Researcher: The target is a UPAR/Ly6 domain-containing protein from Percomorphaceae.

Target sequence: MRAALGVLLFFLTLYQGEALRCHVCFSRQSDLCTPTKIQTCPAGQNACAAVRLCFIIVGSSFRGCMNMAVCQGYITAPGVFARCCSTDLCNRSSSFNLRTT

Starting nanobody sequence: EVQLLESGGGEVQPGGSLRLSCAASGFILRFYIVSWYRQAPGKQREWVSTIFIGGYKEYAESVKGRFTISRDNAKNTLYLQMSSLRAEDTAVYYCAKAGEGNFPGGKGEEDFDYWGQGTLVTVKP

Predicted structure:
């Protein structure tokens, strides 16, 4: 009875112990940057992002941890090309051609 | 030349409401992370709220449920609607534009490259 409760609590802590990890980089060029490090995402950042900002006078790109709703907002923004994902280290790929047309 | 011009501050009774405006020029507001900060007398400037490029909004816990950030892209203007105001909301309110590359942040002052001059909000006891 107490041993079963202890096992349950142990199981619950295992469920909560793993945080998402994402590749991180930044570049002042609109070509997607090459990952330079890995970050364990803080609370509230439940997605990995890869973003190209292709504005007329300013271009940049980044990868990193992000809130999923913020990331999905980038997908719909004019002049922005973005991918959002929520599995470990999922934001490594440079290709945006994987989207279905 | 990037400029941010706050307005709408003033005196208000506890429980009252105000809407602050921040007119932006020299950049297209919706392409950047933009935020409100405030500084009470004798205190450090603190983060209030952020609106992200895609329109998602975040708030400091102390103002959540009482303040609403929004923007009007046609007017290139950022707003802060404040309600249920309290004495501790008395401060100079600043709007700020994030620099490029500060995409995960928006809460640290070092993330922002342009600031307005501020508008004073006073909540009388």
């Amino acid at each position: 009875m107490r041993a079963a409760l202890g096992v349950l609590l142990f199981f619950l802590t295992l469920y909560q112990g793993e945080a998402l990890r994402c590749h991180v980089c930044f570049s002042r060029q609109s070509d997607l940057c090459t990952p330079t490090k890995i970050q364990t995402c803080p609370a509230g950042q439940n997605a990995c992002a890869a973003v190209r900002l292709c504005f007329i006078i300013v271009g940049s790109s980044f990868r990193g941890c992000m809130n999923m709703a913020v990331c999905q907002g980038y997908i719909t923004a004019p002049g922005v090309f973005a991918r959002c994902c929520s599995t470990d280290l999922c934001n490594r790929s440079s290709s945006f051609n994987l989207r279905t047309t | 030349e990037v400029q941010l011009l706050e307005s709408g501050g003033g005196e208000v009774q506890p429980g009252g409401s105000l809407r602050l405006s921040c007119a932006a020029s020299g950049f297209i507001l919706r392409f950047y992370i933009v935020s409100w900060y405030r500084q009470a007398p004798g205190k450090q400037r603190e983060w209030v709220s952020t609106i992200f490029i895609g329109g998602y909004k975040e708030y400091a816990e102390s103002v959540k449920g009482r303040f609403t950030i929004s923007r009007d892209n046609a007017k290139n203007t950022l707003y802060l609607q404040m309600s249920s105001l309290r004495a501790e909301d008395t401060a100079v309110y600043y709007c700020a534009k994030a620099g490029e590359g500060n995409f995960p942040g928006g809460k640290g002052e070092e993330d922002f490259d342009y600031w307005g001059q501020g508008t004073l909000v006073t909540v009388k006891p």

Modeller: Every structure and binding outcome discussed here is computed rather than measured.

Researcher: With each chain numbered sequentially, the first swap in the binder is p.Phe52Ile, in CDR2. What happens?

Modeller: It is a predicted loss, so the starting design stays as the reference, our best so far. Phe52 rests against the target's Val70, whereas the variant cannot be placed reliably. Isoleucine is also hydrophobic, so the flat ring's shape may matter.

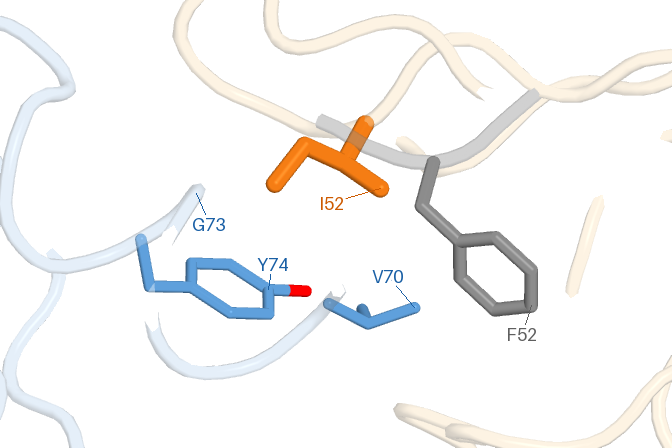
The p.Phe52Ile swap near target Val70, Gly73 and Tyr74, with the old side chain gray, the new one orange and target residues blue. Each close-up shows one of several predicted models, with close polar atoms joined by dashes; the text counts only contacts that most of the models share.

Researcher: What about p.Ile53Ala/p.Glu100Ile, in CDR2 and CDR3?

Modeller: Computed binding goes down. In the reference, Ile53 meets target Tyr74, while Glu100 forms a salt bridge with target Arg28 and touches target Val58. The variant has no dependable pose. Shrinking a hydrophobic side chain or removing a charge partner could each be responsible.

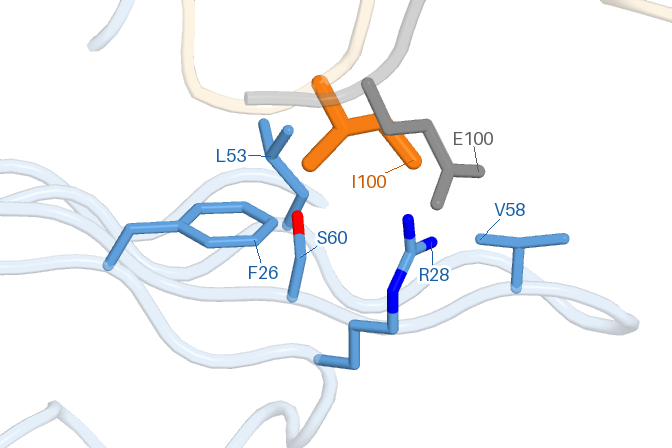
The p.Glu100Ile swap with target Phe26, Arg28 and Val58.

Researcher: How does p.Ile53Phe fare?

Modeller: It is inferior by the score. With no trustworthy pose, I cannot say what replaces isoleucine's contact with target Tyr74. A rigid ring may fit that space less well than a compact, branched chain.

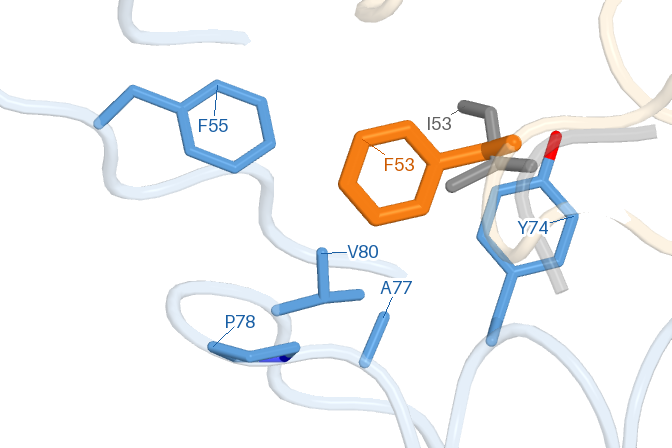
The p.Ile53Phe swap among target Phe55, Tyr74 and Ala77.

Researcher: And p.Ile33Ala, in CDR1?

Modeller: Predicted binding is about level, and the swap is not kept. Ile33 only grazes target Tyr74, and alanine has no lasting contact. Elsewhere, binder Phe31 picks up target Val58 and binder Glu100 picks up target Phe26, without a net benefit.

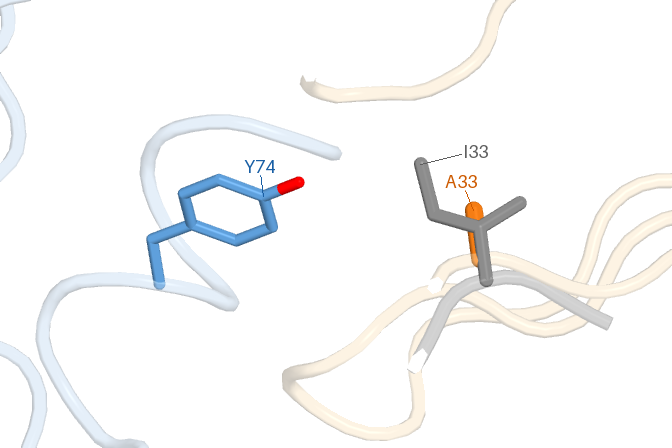
The p.Ile33Ala swap beside target Tyr74.

Researcher: This round puts p.Gly99Asp into CDR3. What is the result?

Modeller: There is essentially no predicted change, so the reference stands. Neither residue holds a contact with the target, which suggests the added charge finds no partner there. Binder Phe31 does gain a contact with target Ile57.

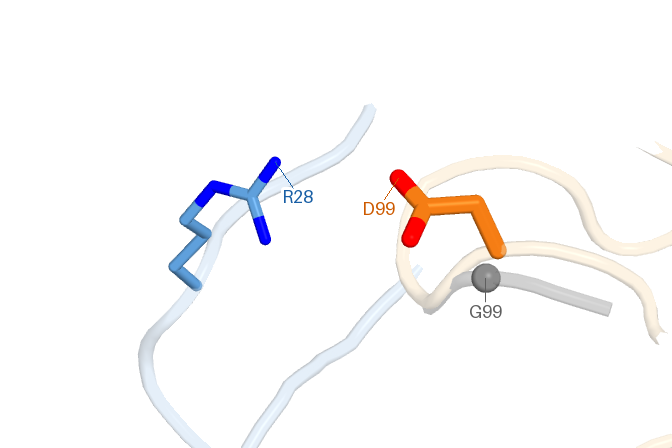
The p.Gly99Asp swap shown with target Arg28.

Researcher: What does p.Phe52Leu/p.Phe103Val do?

Modeller: It makes a poorer predicted binder. In the reference, Phe52 lies against target Val70, and Phe103 in CDR3 against target Phe26 and Phe62. With both rings replaced by smaller aliphatic groups, no convincing pose emerges, and their separate costs are unknown.

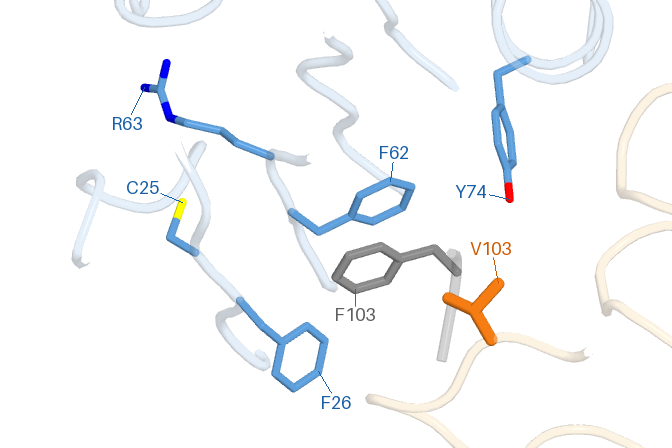
The p.Phe103Val swap, laid onto the earlier design's pose, near target Phe26, Phe62 and Tyr74.

Researcher: How about p.Tyr56Phe, in CDR2?

Modeller: It roughly ties by the score, and Tyr56 stays. Tyrosine touches target Asn67, Ala69 and Val70, while phenylalanine keeps Ala69 and Val70. The hydroxyl and the Asn67 contact therefore seem to add little.

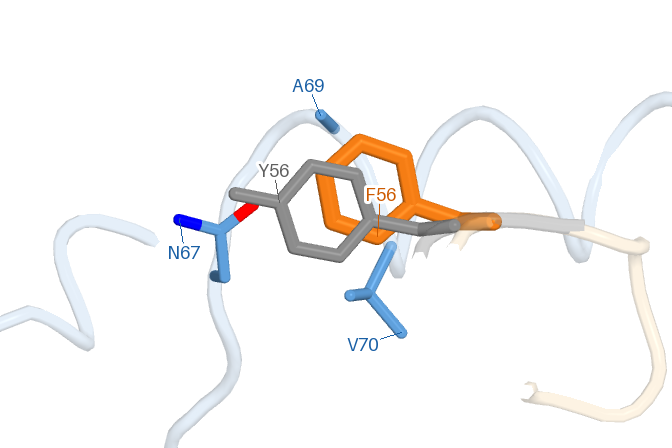
The p.Tyr56Phe swap with target Asn67, Ala69 and Val70.

Researcher: What comes of p.Phe52Val/p.Phe103Leu?

Modeller: A predicted loss. The rings that met target Val70, Phe26 and Phe62 are gone, and the variant's placement is uncertain. Every design with an aliphatic residue at binder position 52 has fared worse, so that swap could be enough, though this pair does not isolate it.

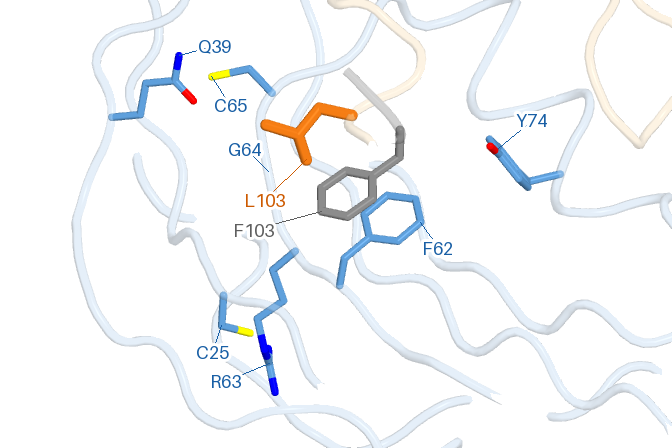
The p.Phe103Leu swap near target Phe62, Cys65 and Tyr74.

Researcher: And p.Ile53Glu?

Modeller: Computed binding falls, and no reliable pose remains. Isoleucine offers target Tyr74 a nonpolar surface, where a carboxylate would probably be costly to bury. Since phenylalanine also loses here, both shape and hydrophobicity appear to count.

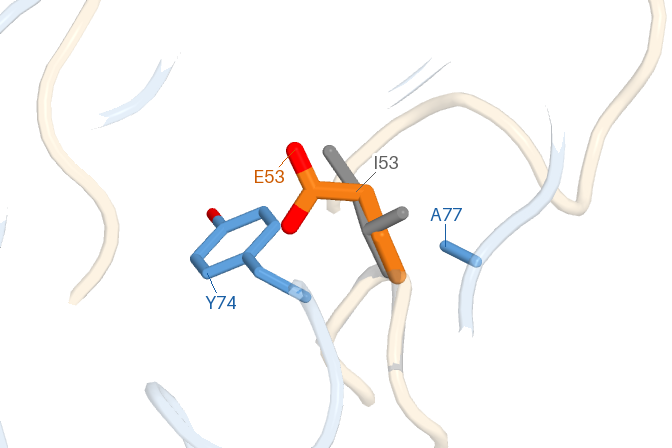
The p.Ile53Glu swap, overlaid on the earlier design's pose, with target Tyr74 and Ala77.

Researcher: How does p.Phe31Ile/p.Phe103Val, in CDR1 and CDR3, compare?

Modeller: It is about even by the score and is not carried forward. Ile31 touches target Phe55, as Phe31 does. Val103 keeps target Phe62 but exchanges target Phe26 for Met66. A ring at 103 thus looks dispensable in this pairing, which points toward position 52 in the earlier paired losses involving 103.

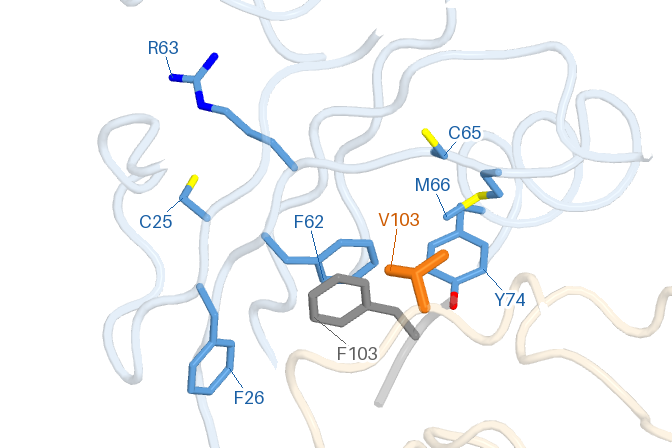
The p.Phe103Val swap among target Phe26, Phe62 and Met66.

Researcher: What happens with p.Gly54Leu, in CDR2?

Modeller: The variant is a poorer predicted binder. Gly54 brushes target Gly73 and Tyr74, and the leucine version cannot be positioned with confidence. There may be no room for a side chain, or the loop may need glycine's backbone freedom.

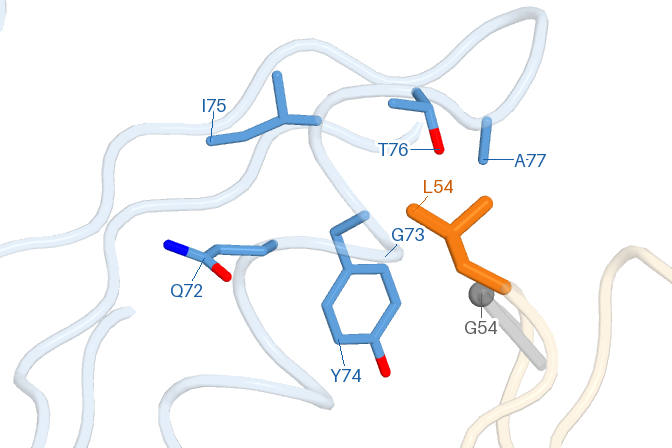
The p.Gly54Leu swap, set onto the earlier design's pose, near target Gly73, Tyr74 and Ala77.

Researcher: And p.Phe31Arg/p.Phe52Tyr?

Modeller: That is a predicted gain, and it becomes the reference. Arg31 lies against target Phe55 and Tyr52 against target Val70, just as the phenylalanines did. Arginine's long stem can cover a ring, and tyrosine preserves the aromatic shape. These contacts do not explain the gain, and neither swap can take sole credit.

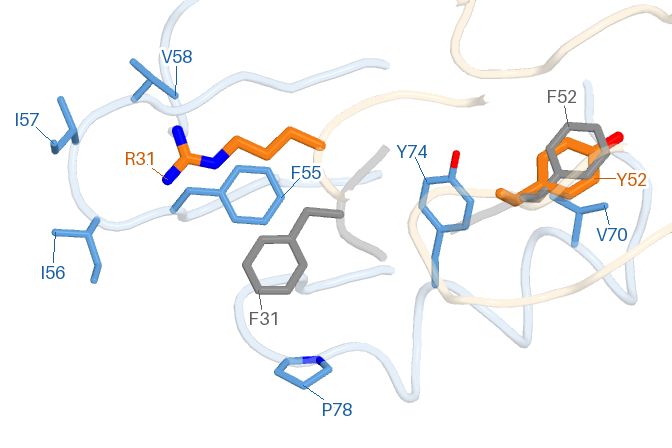
The p.Phe31Arg/p.Phe52Tyr swaps with target Phe55, Val58, Val70 and Tyr74.

Researcher: On that reference, what does p.Gly54Val do?

Modeller: Computed binding drops. Glycine sits lightly against target Gly73, Tyr74 and Ala77, while valine leaves the pose unresolved. As with leucine, crowding or backbone strain is a plausible cause.

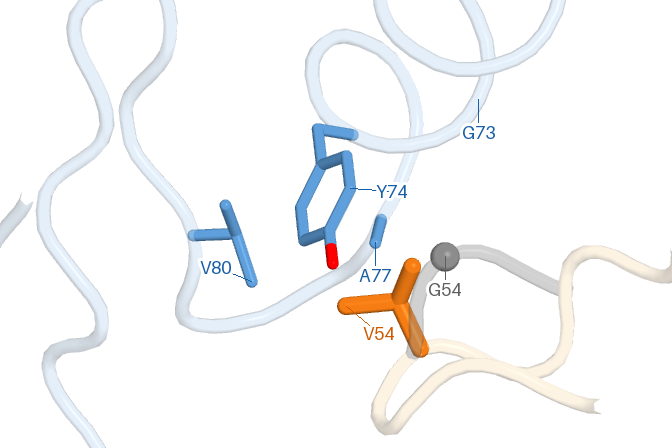
The p.Gly54Val swap beside target Gly73, Tyr74 and Ala77.

Researcher: How does p.Arg31Met fare?

Modeller: It brings a large predicted gain and is carried forward. Where arginine met target Phe55, methionine reaches target Leu53, Phe55, Val58 and Gly59. Binder Ile28 also gains target Val58, although binder Phe103 loses target Leu53. A flexible, uncharged chain probably settles into this hydrophobic patch more fully than arginine, or the phenylalanine and isoleucine seen earlier.

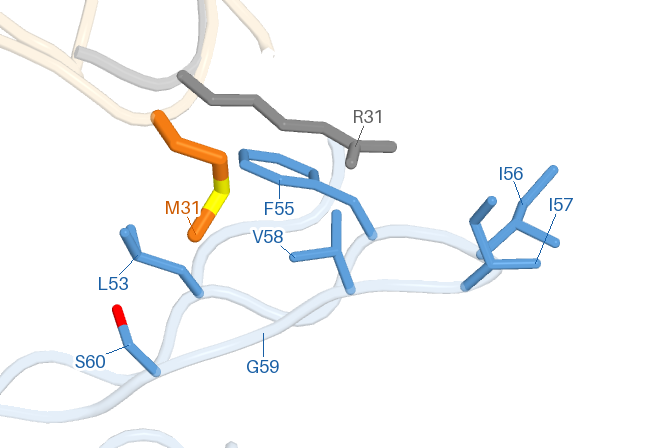
The p.Arg31Met swap among target Leu53, Phe55, Val58 and Gly59.

Researcher: What about p.Tyr52Phe/p.Gly99Asp?

Modeller: It is far inferior by the score, so the reference holds. Phe52 still meets target Val70, and position 99 still has no stable partner, but binder Met31 loses target Leu53. Because p.Gly99Asp was neutral earlier, I suspect the missing tyrosine hydroxyl. That was a different background, however, and no hydrogen bond from Tyr52 to the target appears to support the idea.

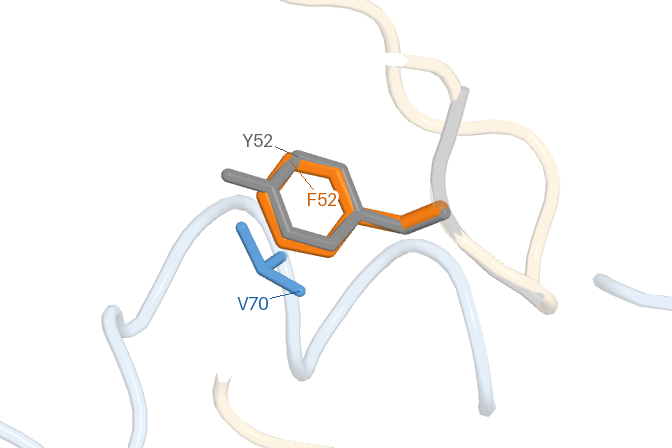
The p.Tyr52Phe swap beside target Val70.

Researcher: This round tries p.Ile53Leu/p.Gly101Tyr, in CDR2 and CDR3. What follows?

Modeller: Computed binding goes down sharply, and neither swap stays. The binder's Ile53 touches the target's Leu53 and Tyr74, but its leucine replacement keeps only Tyr74. Binder Met31 loses target Leu53 as well. Tyr101 leans on target Phe26, which glycine only skimmed, and hydrogen-bonds to target Arg28. New contacts therefore do not guarantee a gain. Looser packing around target Leu53 may outweigh them, though either swap could be the cause.

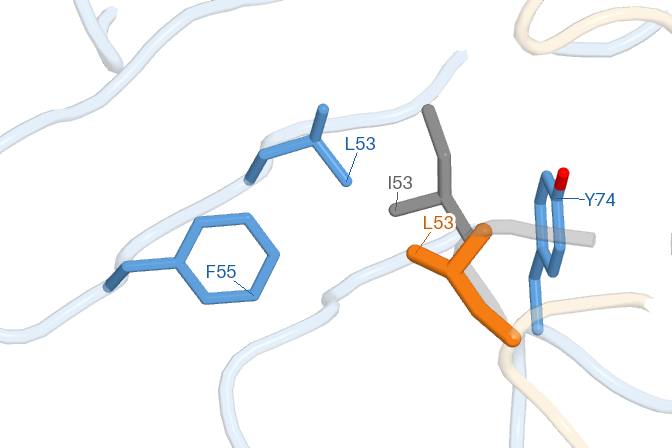
The binder's p.Ile53Leu swap with target Leu53, Phe55 and Tyr74.

Researcher: And p.Pro104Ser, in CDR3?

Modeller: It is a better predicted binder and becomes the reference. Proline hardly reaches target Gln45 and Cys65, whereas serine hydrogen-bonds to the Cys65 backbone and rests against target Met66. Neighbouring binder Phe103 adds contacts with target Val51 and Leu53, plus a backbone hydrogen bond to target Tyr74. Serine may help both by supplying a polar group and by freeing the loop from proline's constraint.

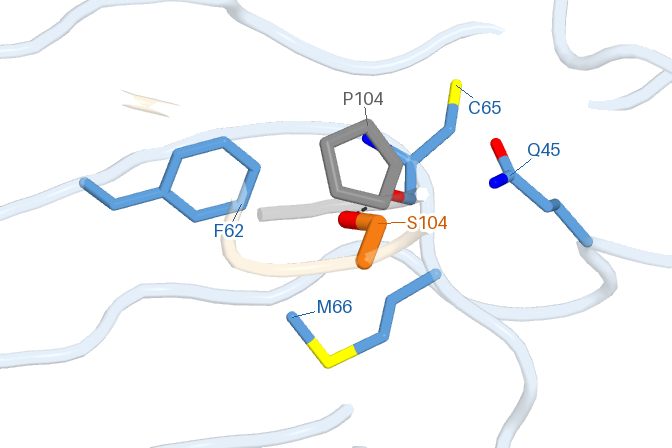
The p.Pro104Ser swap near target Gln45, Phe62, Cys65 and Met66.

Researcher: Which design is best overall?

Modeller: The one carrying p.Phe31Met/p.Phe52Tyr/p.Pro104Ser. It is a far better predicted binder than the start, and its interface is modelled with confidence.

Final sequence: EVQLLESGGGEVQPGGSLRLSCAASGFILRMYIVSWYRQAPGKQREWVSTIYIGGYKEYAESVKGRFTISRDNAKNTLYLQMSSLRAEDTAVYYCAKAGEGNFSGGKGEEDFDYWGQGTLVTVKP

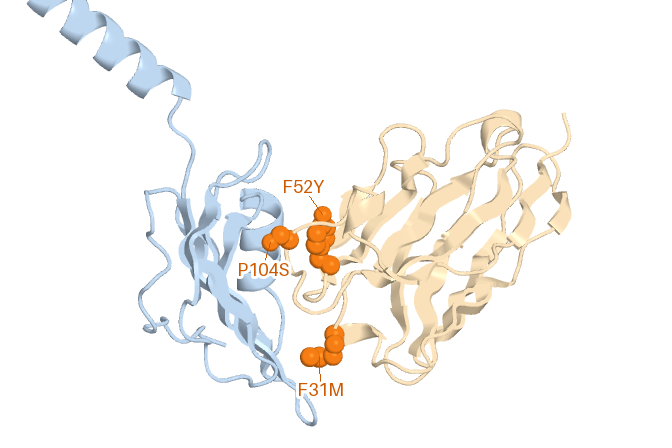
The whole final complex, with the target pale blue, the binder pale orange and side chains that differ from the start as orange spheres.

Researcher: What does this target want from a binder?

Modeller: The predictions favor closely fitted hydrophobic packing, supported by a few polar links. In CDR1, that means flexible, nonpolar Met31 on the target's Leu53, Phe55 and Val58, flanked by binder Ile28 and Arg30. In CDR2, they favor an aromatic residue at 52, probably tyrosine, against target Val70, and isoleucine at 53 against target Leu53 and Tyr74. Either tyrosine or phenylalanine at 56 covers target Ala69 and Val70.

In CDR3, Glu100 pairs with target Arg28, though its contribution is never isolated. Phe103 spans a hydrophobic surface that includes target Phe26 and Phe62, with valine tolerated in one pairing. Small, polar Ser104 reaches the backbone of target Cys65.

The predictions argue against aliphatic residues at binder position 52, phenylalanine or glutamate at 53, and bulky replacements for Gly54. They also suggest caution with any combination that gains contacts elsewhere while loosening the packing on target Leu53.